Nanobody design against a bacterial MmcQ/YjbR family DNA-binding protein

Target sequence: MATRKLSLATIRRTVSALPGVEEGTSYGTPAWRYKGKLLARLHQDGRSVVLKVGNETRDHLLQAGSDTFFITDHYVSYPMVLARVDRLSAVDLKKLLLRAIETTQR

Starting nanobody, numbered sequentially along the chain: QVQLQESGGGLVQAGGSLRLSCAASGNLSNVGMEGWYRQAPGKEREFVAGIYNDGYTYYADSVKGRFTISRDNAKNTVYLQMNSLKPEDTAVYYCAVYIVTNVRTADYKEYWGQGTQVTVSS

Computed backbone of the complex, before any changes:
Amino acid sequence: MATRKLSLATIRRTVSALPGVEEGTSYGTPAWRYKGKLLARLHQDGRSVVLKVGNETRDHLLQAGSDTFFITDHYVSYPMVLARVDRLSAVDLKKLLLRAIETTQR
Amino acid sequence: QVQLQESGGGLVQAGGSLRLSCAASGNLSNVGMEGWYRQAPGKEREFVAGIYNDGYTYYADSVKGRFTISRDNAKNTVYLQMNSLKPEDTAVYYCAVYIVTNVRTADYKEYWGQGTQVTVSS
Repeated sequence: MATRKLSLATIRRTVSALPGVEEGTSYGTPAWRYKGKLLARLHQDGRSVVLKVGNETRDHLLQAGSDTFFITDHYVSYPMVLARVDRLSAVDLKKLLLRAIETTQR
Repeated sequence: QVQLQESGGGLVQAGGSLRLSCAASGNLSNVGMEGWYRQAPGKEREFVAGIYNDGYTYYADSVKGRFTISRDNAKNTVYLQMNSLKPEDTAVYYCAVYIVTNVRTADYKEYWGQGTQVTVSS
């Protein structure tokens, strides 16, 4: 992609390059796992990525007022947040996932 | 509001090829993704291949290198080219379309076809 907008392909490359991350599928979409546990997946809407960042990080991201992060009714009970692909930077995605991996190891 | 019709299934010898088609009609505004799934007797339905609205494709490990998903937007039709077929590919194949109904909340509806039988004999 020569544009400033992130693509699904760029998200795949970013997540798959993280050490110890295995690519697969979940609910018929691409998904990534660390030590067998879900870390992230692409959403069926073709516009969002689901990130397992933990409740504290999710709450902080939602409170920041950014247009990037949101939640739906399905995910309220899970330690996950959704992010708009076209508003998420590769740098921020990497930071969030590295933090999520650190939390999973604890 | 969306109707899907699969075709192209049948009986084929191991090593052979088939091309499945999924013709879509109805309100096809705002497609998120489209996919093929399969279900063998006594097993749960499993994902086979998918394609997002921007053209990004992905596959189950069991079919990578043998199956190819593609889309003809002019015909509102998604294809699954199946090569090097094995008896374990025997299943009813379903296509699915995910239509975004609210972009702000990522709400969607999923629509499924009736299925087409693929039988691979040894």

All structures and binding changes described here are computed, and none has been confirmed by measurement.

Round 1. With D54F, the binder is predicted to bind about as well as the starting design, which remains the running best. In CDR2, D54 rests against the target's helix residue L8. Phenylalanine keeps that contact and reaches target R4 and K5, while binder A106 loses touch with target D45. The extra hydrophobic surface brings no evident benefit.

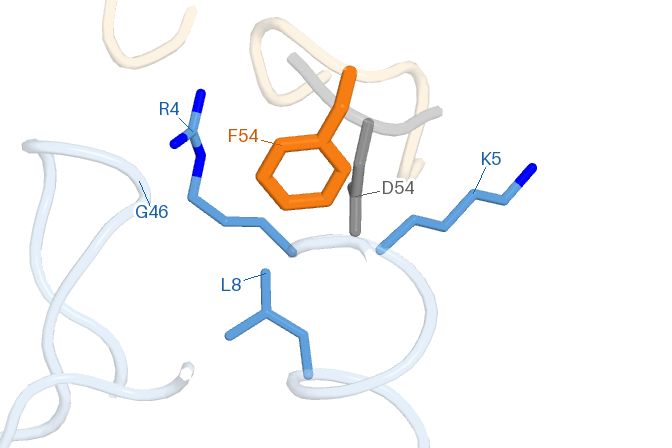
D54F beside target R4, K5, L8 and G46, with the old side chain gray, the new one orange and target residues blue. Each close-up shows one of several predicted models, with close polar atoms joined by dashes; some don't hold up in repeat predictions, and the text doesn't count them.

Round 2. M33A+A106G lowers predicted binding and is dropped. M33 in CDR1 packs against the target's loop residue Q44, and A106 in CDR3 against target D45 and F70. After trimming, A33 only grazes Q44, and G106 only grazes H43 and D45. Lost packing is a likely cause, though it could matter at either position or both.

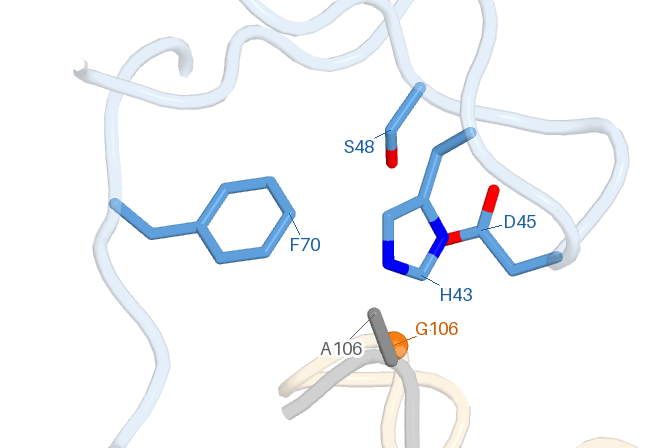
A106G with target H43, D45, S48 and F70.

Round 3. With A106L in place, the target is predicted to be engaged far worse than by the running best, and the mutation is discarded. The variant yields no reliable bound structure, so its contacts are unknown. Alanine's methyl group already meets target D45 and F70, and there may be too little room for a branched leucine.

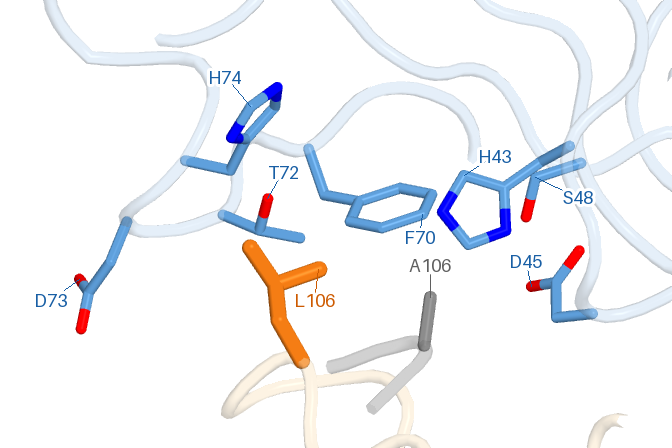
A106L laid onto the earlier design's pose, near target H43, D45, S48 and F70.

Round 4. The G32T+A106N variant is predicted to bind less tightly than the running best and is set aside. In CDR1, threonine turns the faint contacts of G32 into packing on target D45 and a hydrogen bond to the target's Q44 backbone. N106 still meets target D45 and F70 and adds hydrogen bonds to D45 and S48. Meanwhile, binder R104 loses its backbone hydrogen bond to target R84. The new bonds may not repay that loss and the cost of stripping water from polar groups.

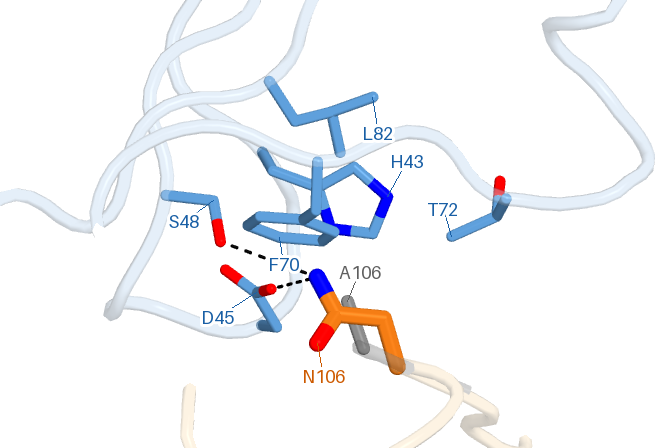
A106N with target H43, D45, S48 and F70.

Round 5. If N53G+Y56D is made in CDR2, the binder is expected to bind about equally well, so the running best stands. Glycine gives up only the faint contact of N53 with target G46. Y56 lies across target L8, A9, R12, P30 and L42, whereas aspartate retains just the packing on A9 and forms a salt bridge with R12. The backbone of binder T57 also gains a hydrogen bond to R12. These polar interactions may compensate for the missing ring.

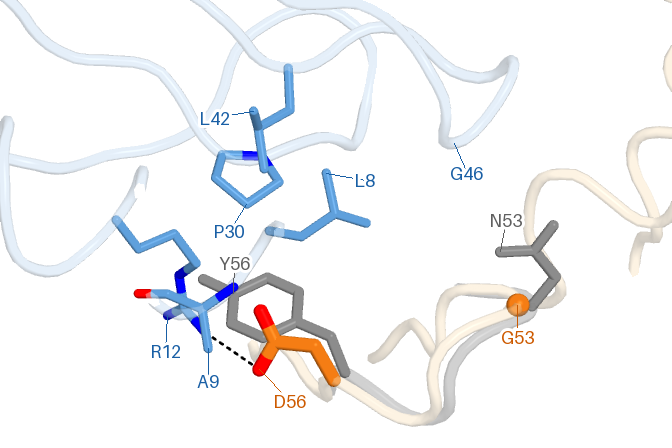
Y56D+N53G with target L8, A9, R12, P30, L42 and G46.

Round 6. Y98L sharply reduces predicted binding and is not kept. In CDR3, Y98 packs against target Q44, while the leucine variant cannot be placed on the target with confidence. A flat aromatic ring can lie along a glutamine side chain in a way that leucine may be unable to copy.

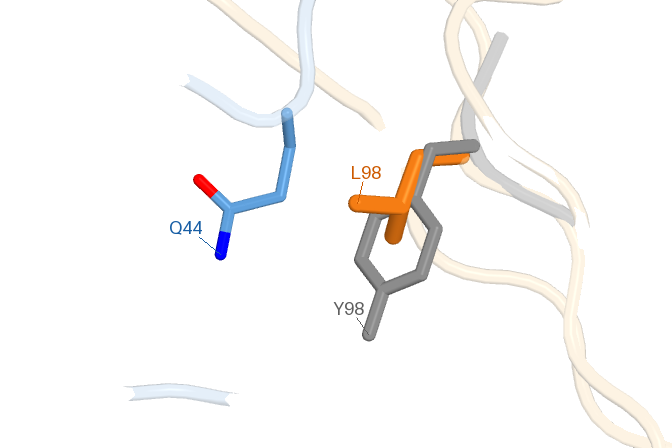
Y98L laid onto the earlier design's pose, beside target Q44.

Round 7. With Y98M, the target is predicted to be engaged far worse than by the running best, and this mutation is also dropped. Again no dependable pose emerges. Methionine is longer and more flexible than leucine, yet neither replaces tyrosine against target Q44. Hydrophobicity alone seems insufficient, and the ring or its hydroxyl may be needed for the contact or for the shape of CDR3.

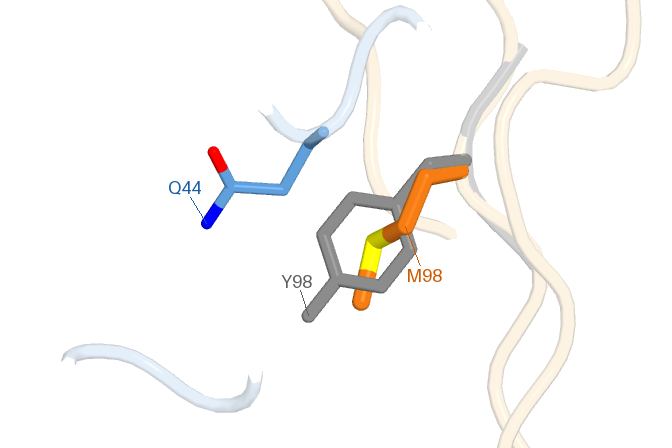
Y98M laid onto the earlier design's pose, beside target Q44.

Round 8. The A106G+E110D variant is predicted to bind less tightly than the running best and is left behind. G106 merely brushes target H43, D45 and F70, and binder V103 comes away from target R47. Position 110 in CDR3 makes no lasting contact with either side chain. Together with round 2, this casts suspicion on the glycine, which removes a methyl group and may loosen the loop, although it is never tested alone.

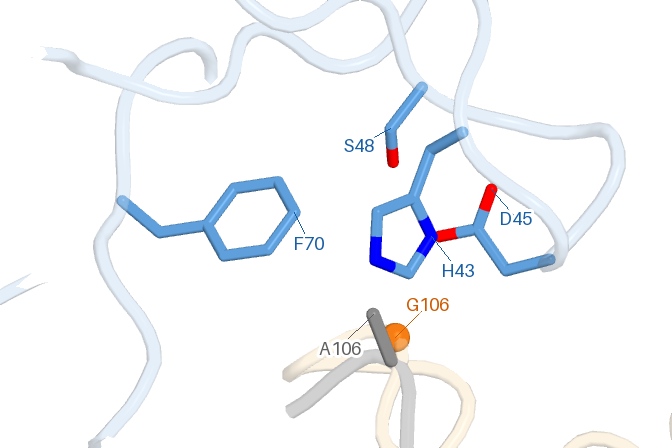
A106G with target H43, D45, S48 and F70.

Round 9. If G32A+D54T+Y58L+R104Q is made, the binder is expected to bind far worse, so none of these mutations is kept. There is no trustworthy complex to inspect. In the running best, Y58 in CDR2 covers target G28, T29 and P30 and hydrogen-bonds to the G28 backbone. Losing that ring is one plausible cause, but the changes near target Q44, L8 and R84 could also contribute.

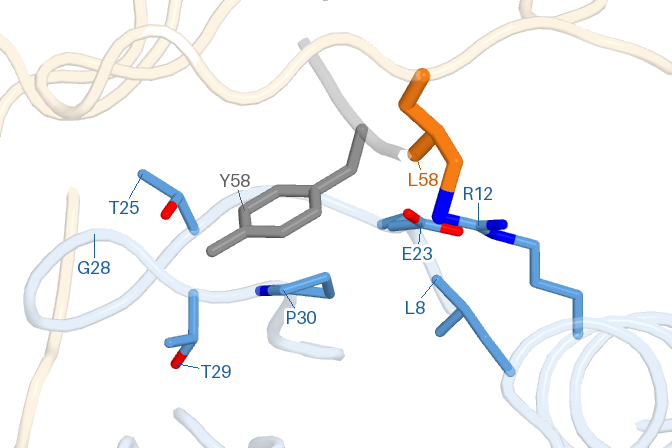
Y58L with target T25, G28, T29 and P30.

Round 10. G32S+M33F+R104D+Y108F greatly weakens predicted binding and is discarded. The variant has no convincing pose. In the running best, G32, M33 and the CDR3 residue Y108 all border target Q44, and the R104 backbone bonds to target R84. Added bulk in CDR1 could crowd the Q44 loop, but that effect cannot be separated from the charge reversal at 104 or the lost hydroxyl at 108.

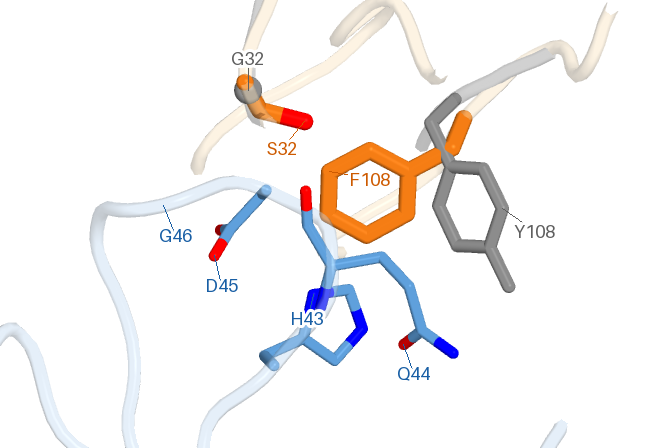
Y108F+G32S laid onto the earlier design's pose, near target H43, Q44, D45 and G46.

Round 11. With Y52S in place, the target is predicted to be engaged better, and this variant becomes the running best. Y52 in CDR2 packs against target L8, P30, L42 and G46 and hydrogen-bonds to the H43 backbone, while serine only skims L8. Binder M33 now reaches target L42 and G46 and forms a backbone-to-backbone hydrogen bond with Q44. Binder V103 and A106 lose their contacts with target R47 and D45, respectively. Removing the ring may let the methionine and its backbone settle closer to the target.

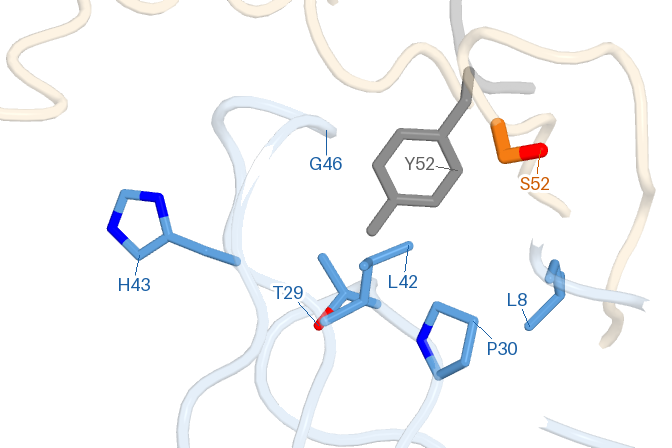
Y52S with target L8, P30, L42, H43 and G46.

Round 12. The Y56F variant is predicted to bind about as tightly as the running best and is not carried forward. With serine at 52, binder Y56 lies against target S7, L8 and A9. Phenylalanine keeps L8 and A9 and exchanges S7 for R12 and P30. The hydroxyl appears dispensable here.

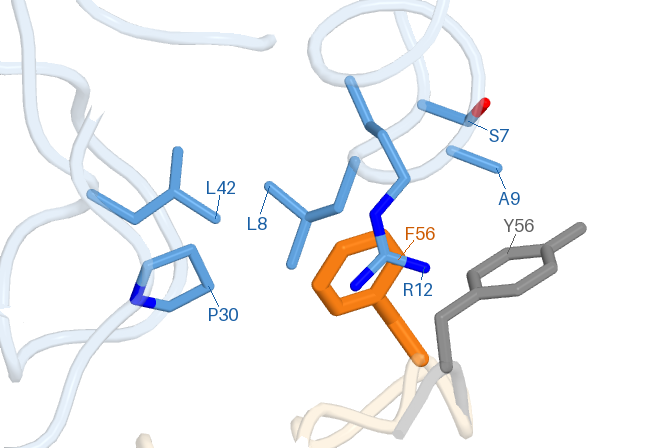
Y56F with target S7, L8, A9, R12 and P30.

Round 13. If M33N+S52Y+Y56F+Y58F is made, the binder is expected to bind better, and it becomes the running best. N33 only lightly touches target G28, T29 and Q44, giving up methionine's packing on L42 and G46. The restored Y52 covers those residues along with target L8 and P30, and again bonds to the H43 backbone. F56 spreads over target L8, A9, R12, P30 and L42. F58 stays on target G28 to P30 but loses the T25 contact and the hydrogen bond to G28. Binder V103 returns to target R47 and loses a backbone bond to R84. Read with round 11, this suggests that M33 and Y52 compete for space, though no single mutation can be credited.

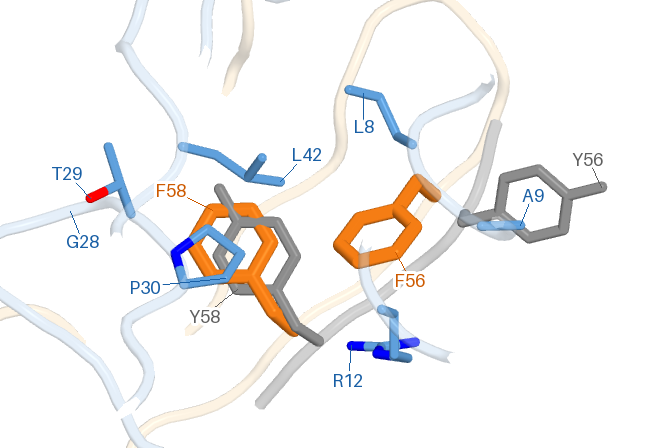
Y58F+Y56F with target L8, A9, R12, G28, T29, P30 and L42.

Round 14. G55D+D107K improves predicted binding and joins the running best. Neither position 55 in CDR2 nor position 107 in CDR3 makes steady contact with the target, before or after. Binder N33 gains a hydrogen bond to the target's G28 backbone. An indirect effect on loop shape or charge distribution is possible, but the contacts at the mutated positions do not explain the result.

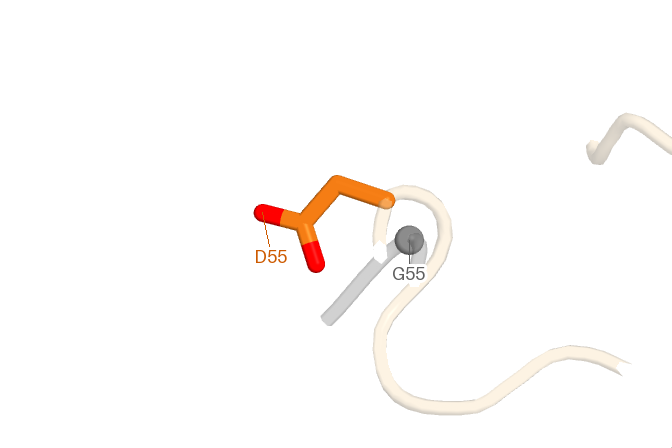
G55D, with no target residue close enough to be drawn.

Round 15. With F58Y, the target is predicted to be engaged about as well as by the running best, which keeps F58. Both rings lie over target G28, T29 and P30, and tyrosine restores the hydrogen bond to the G28 backbone. The ring probably does most of the work, with the bond roughly offsetting the hydroxyl's lost interactions with water.

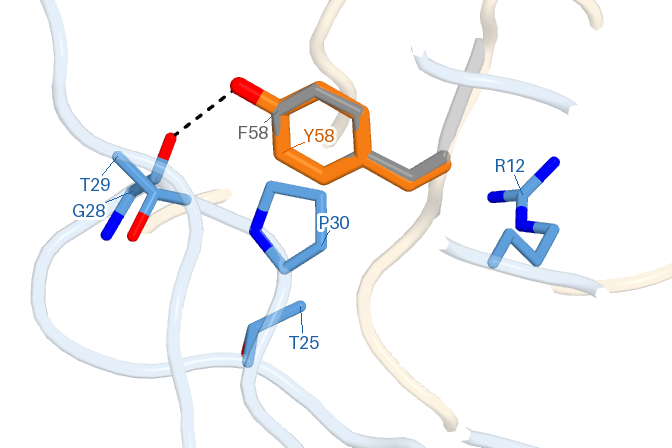
F58Y with target T25, G28, T29 and P30.

Round 16. The G32S+F56Y+R104Q+A106Y variant is predicted to bind far less tightly than the running best and is dropped. S32 packs on target D45 and hydrogen-bonds to the Q44 backbone. Y56 keeps the packing of F56 and adds a bond to target R12. Y106 extends from target F70 to T72 and bonds to R84, while Q104 loses the backbone bond that R104 makes there. In CDR1, N30 loses a hydrogen bond to target R47, and N33 trades its bond to G28 and its backbone pairing with Q44 for a different bond to the Q44 backbone. Larger residues at 32 and 106 may be displacing their neighbors, in line with rounds 3 and 4, but the cause is not isolated.

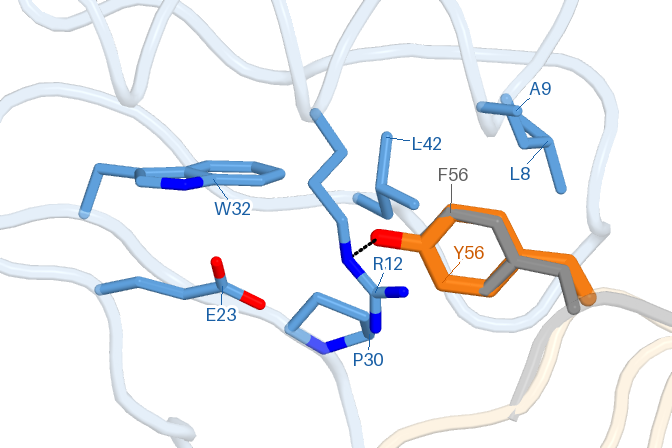
F56Y with target L8, A9, R12, P30 and L42.

Round 17. If R104E+Y108H is made, the binder is expected to bind worse, so the running best is unchanged. E104 keeps the backbone hydrogen bond to target R84 and adds a salt bridge with it. Y108 packs against target H43 and Q44, whereas the smaller, more polar histidine only grazes H43. The lost packing may outweigh the salt bridge, or the glutamate may itself be unhelpful.

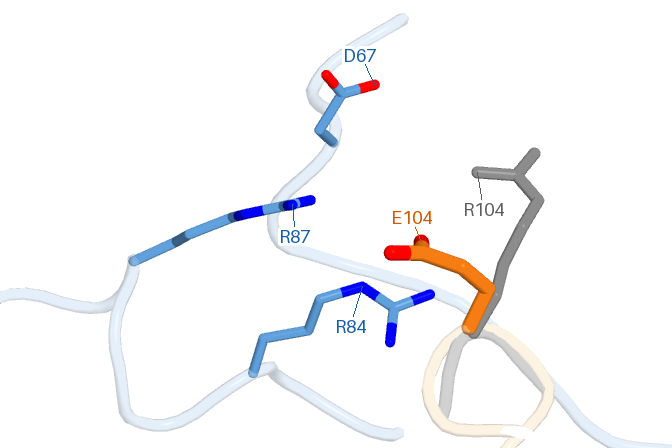
R104E with target D67, R84 and R87.

The best design overall is that of round 14, which carries M33N+G55D+Y56F+Y58F+D107K relative to the start. It is predicted to bind far better than the starting nanobody, and its interface is modelled with confidence.

Final sequence: QVQLQESGGGLVQAGGSLRLSCAASGNLSNVGNEGWYRQAPGKEREFVAGIYNDDFTFYADSVKGRFTISRDNAKNTVYLQMNSLKPEDTAVYYCAVYIVTNVRTAKYKEYWGQGTQVTVSS

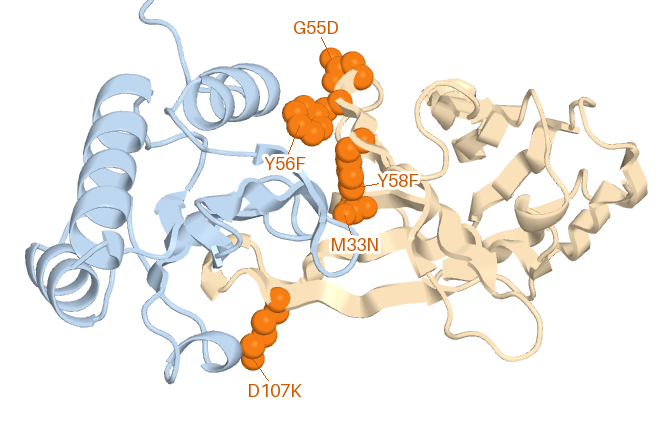
The whole final complex, with the target pale blue, the binder pale orange and side chains that differ from the start as orange spheres.

Over the target's L8, P30 and L42 patch and the adjoining G28 and T29, the predictions favor aromatic rings at binder positions 52, 56 and 58, with framework Y37 and F47 also resting on G28. Tyrosine and phenylalanine score alike in predicted binding at 56 and 58, and aspartate at 56, facing target R12, is tolerated alongside N53G. Positions 33 and 52 are best chosen together: methionine with serine, or asparagine with tyrosine as in the final design.

Along the target's H43 to R47 loop, the predictions favor keeping Y98 against Q44 and, less certainly, Y108 against H43 and Q44. Binder V100 and V103 pack on target D45 and R47, while N30 and N33 supply hydrogen bonds. Alanine is the preferred residue at 106, beside target F70. G32 and R104, whose backbone meets target R84, are safest retained, although their replacements appear only in combinations. D55 and K107 are favored as a pair despite making no steady contact.

The clearest things to avoid are leucine or methionine at 98 and leucine at 106. Extra hydrogen bonds or salt bridges do not reliably improve predicted binding to this target, especially when existing packing or backbone bonds are lost along the way.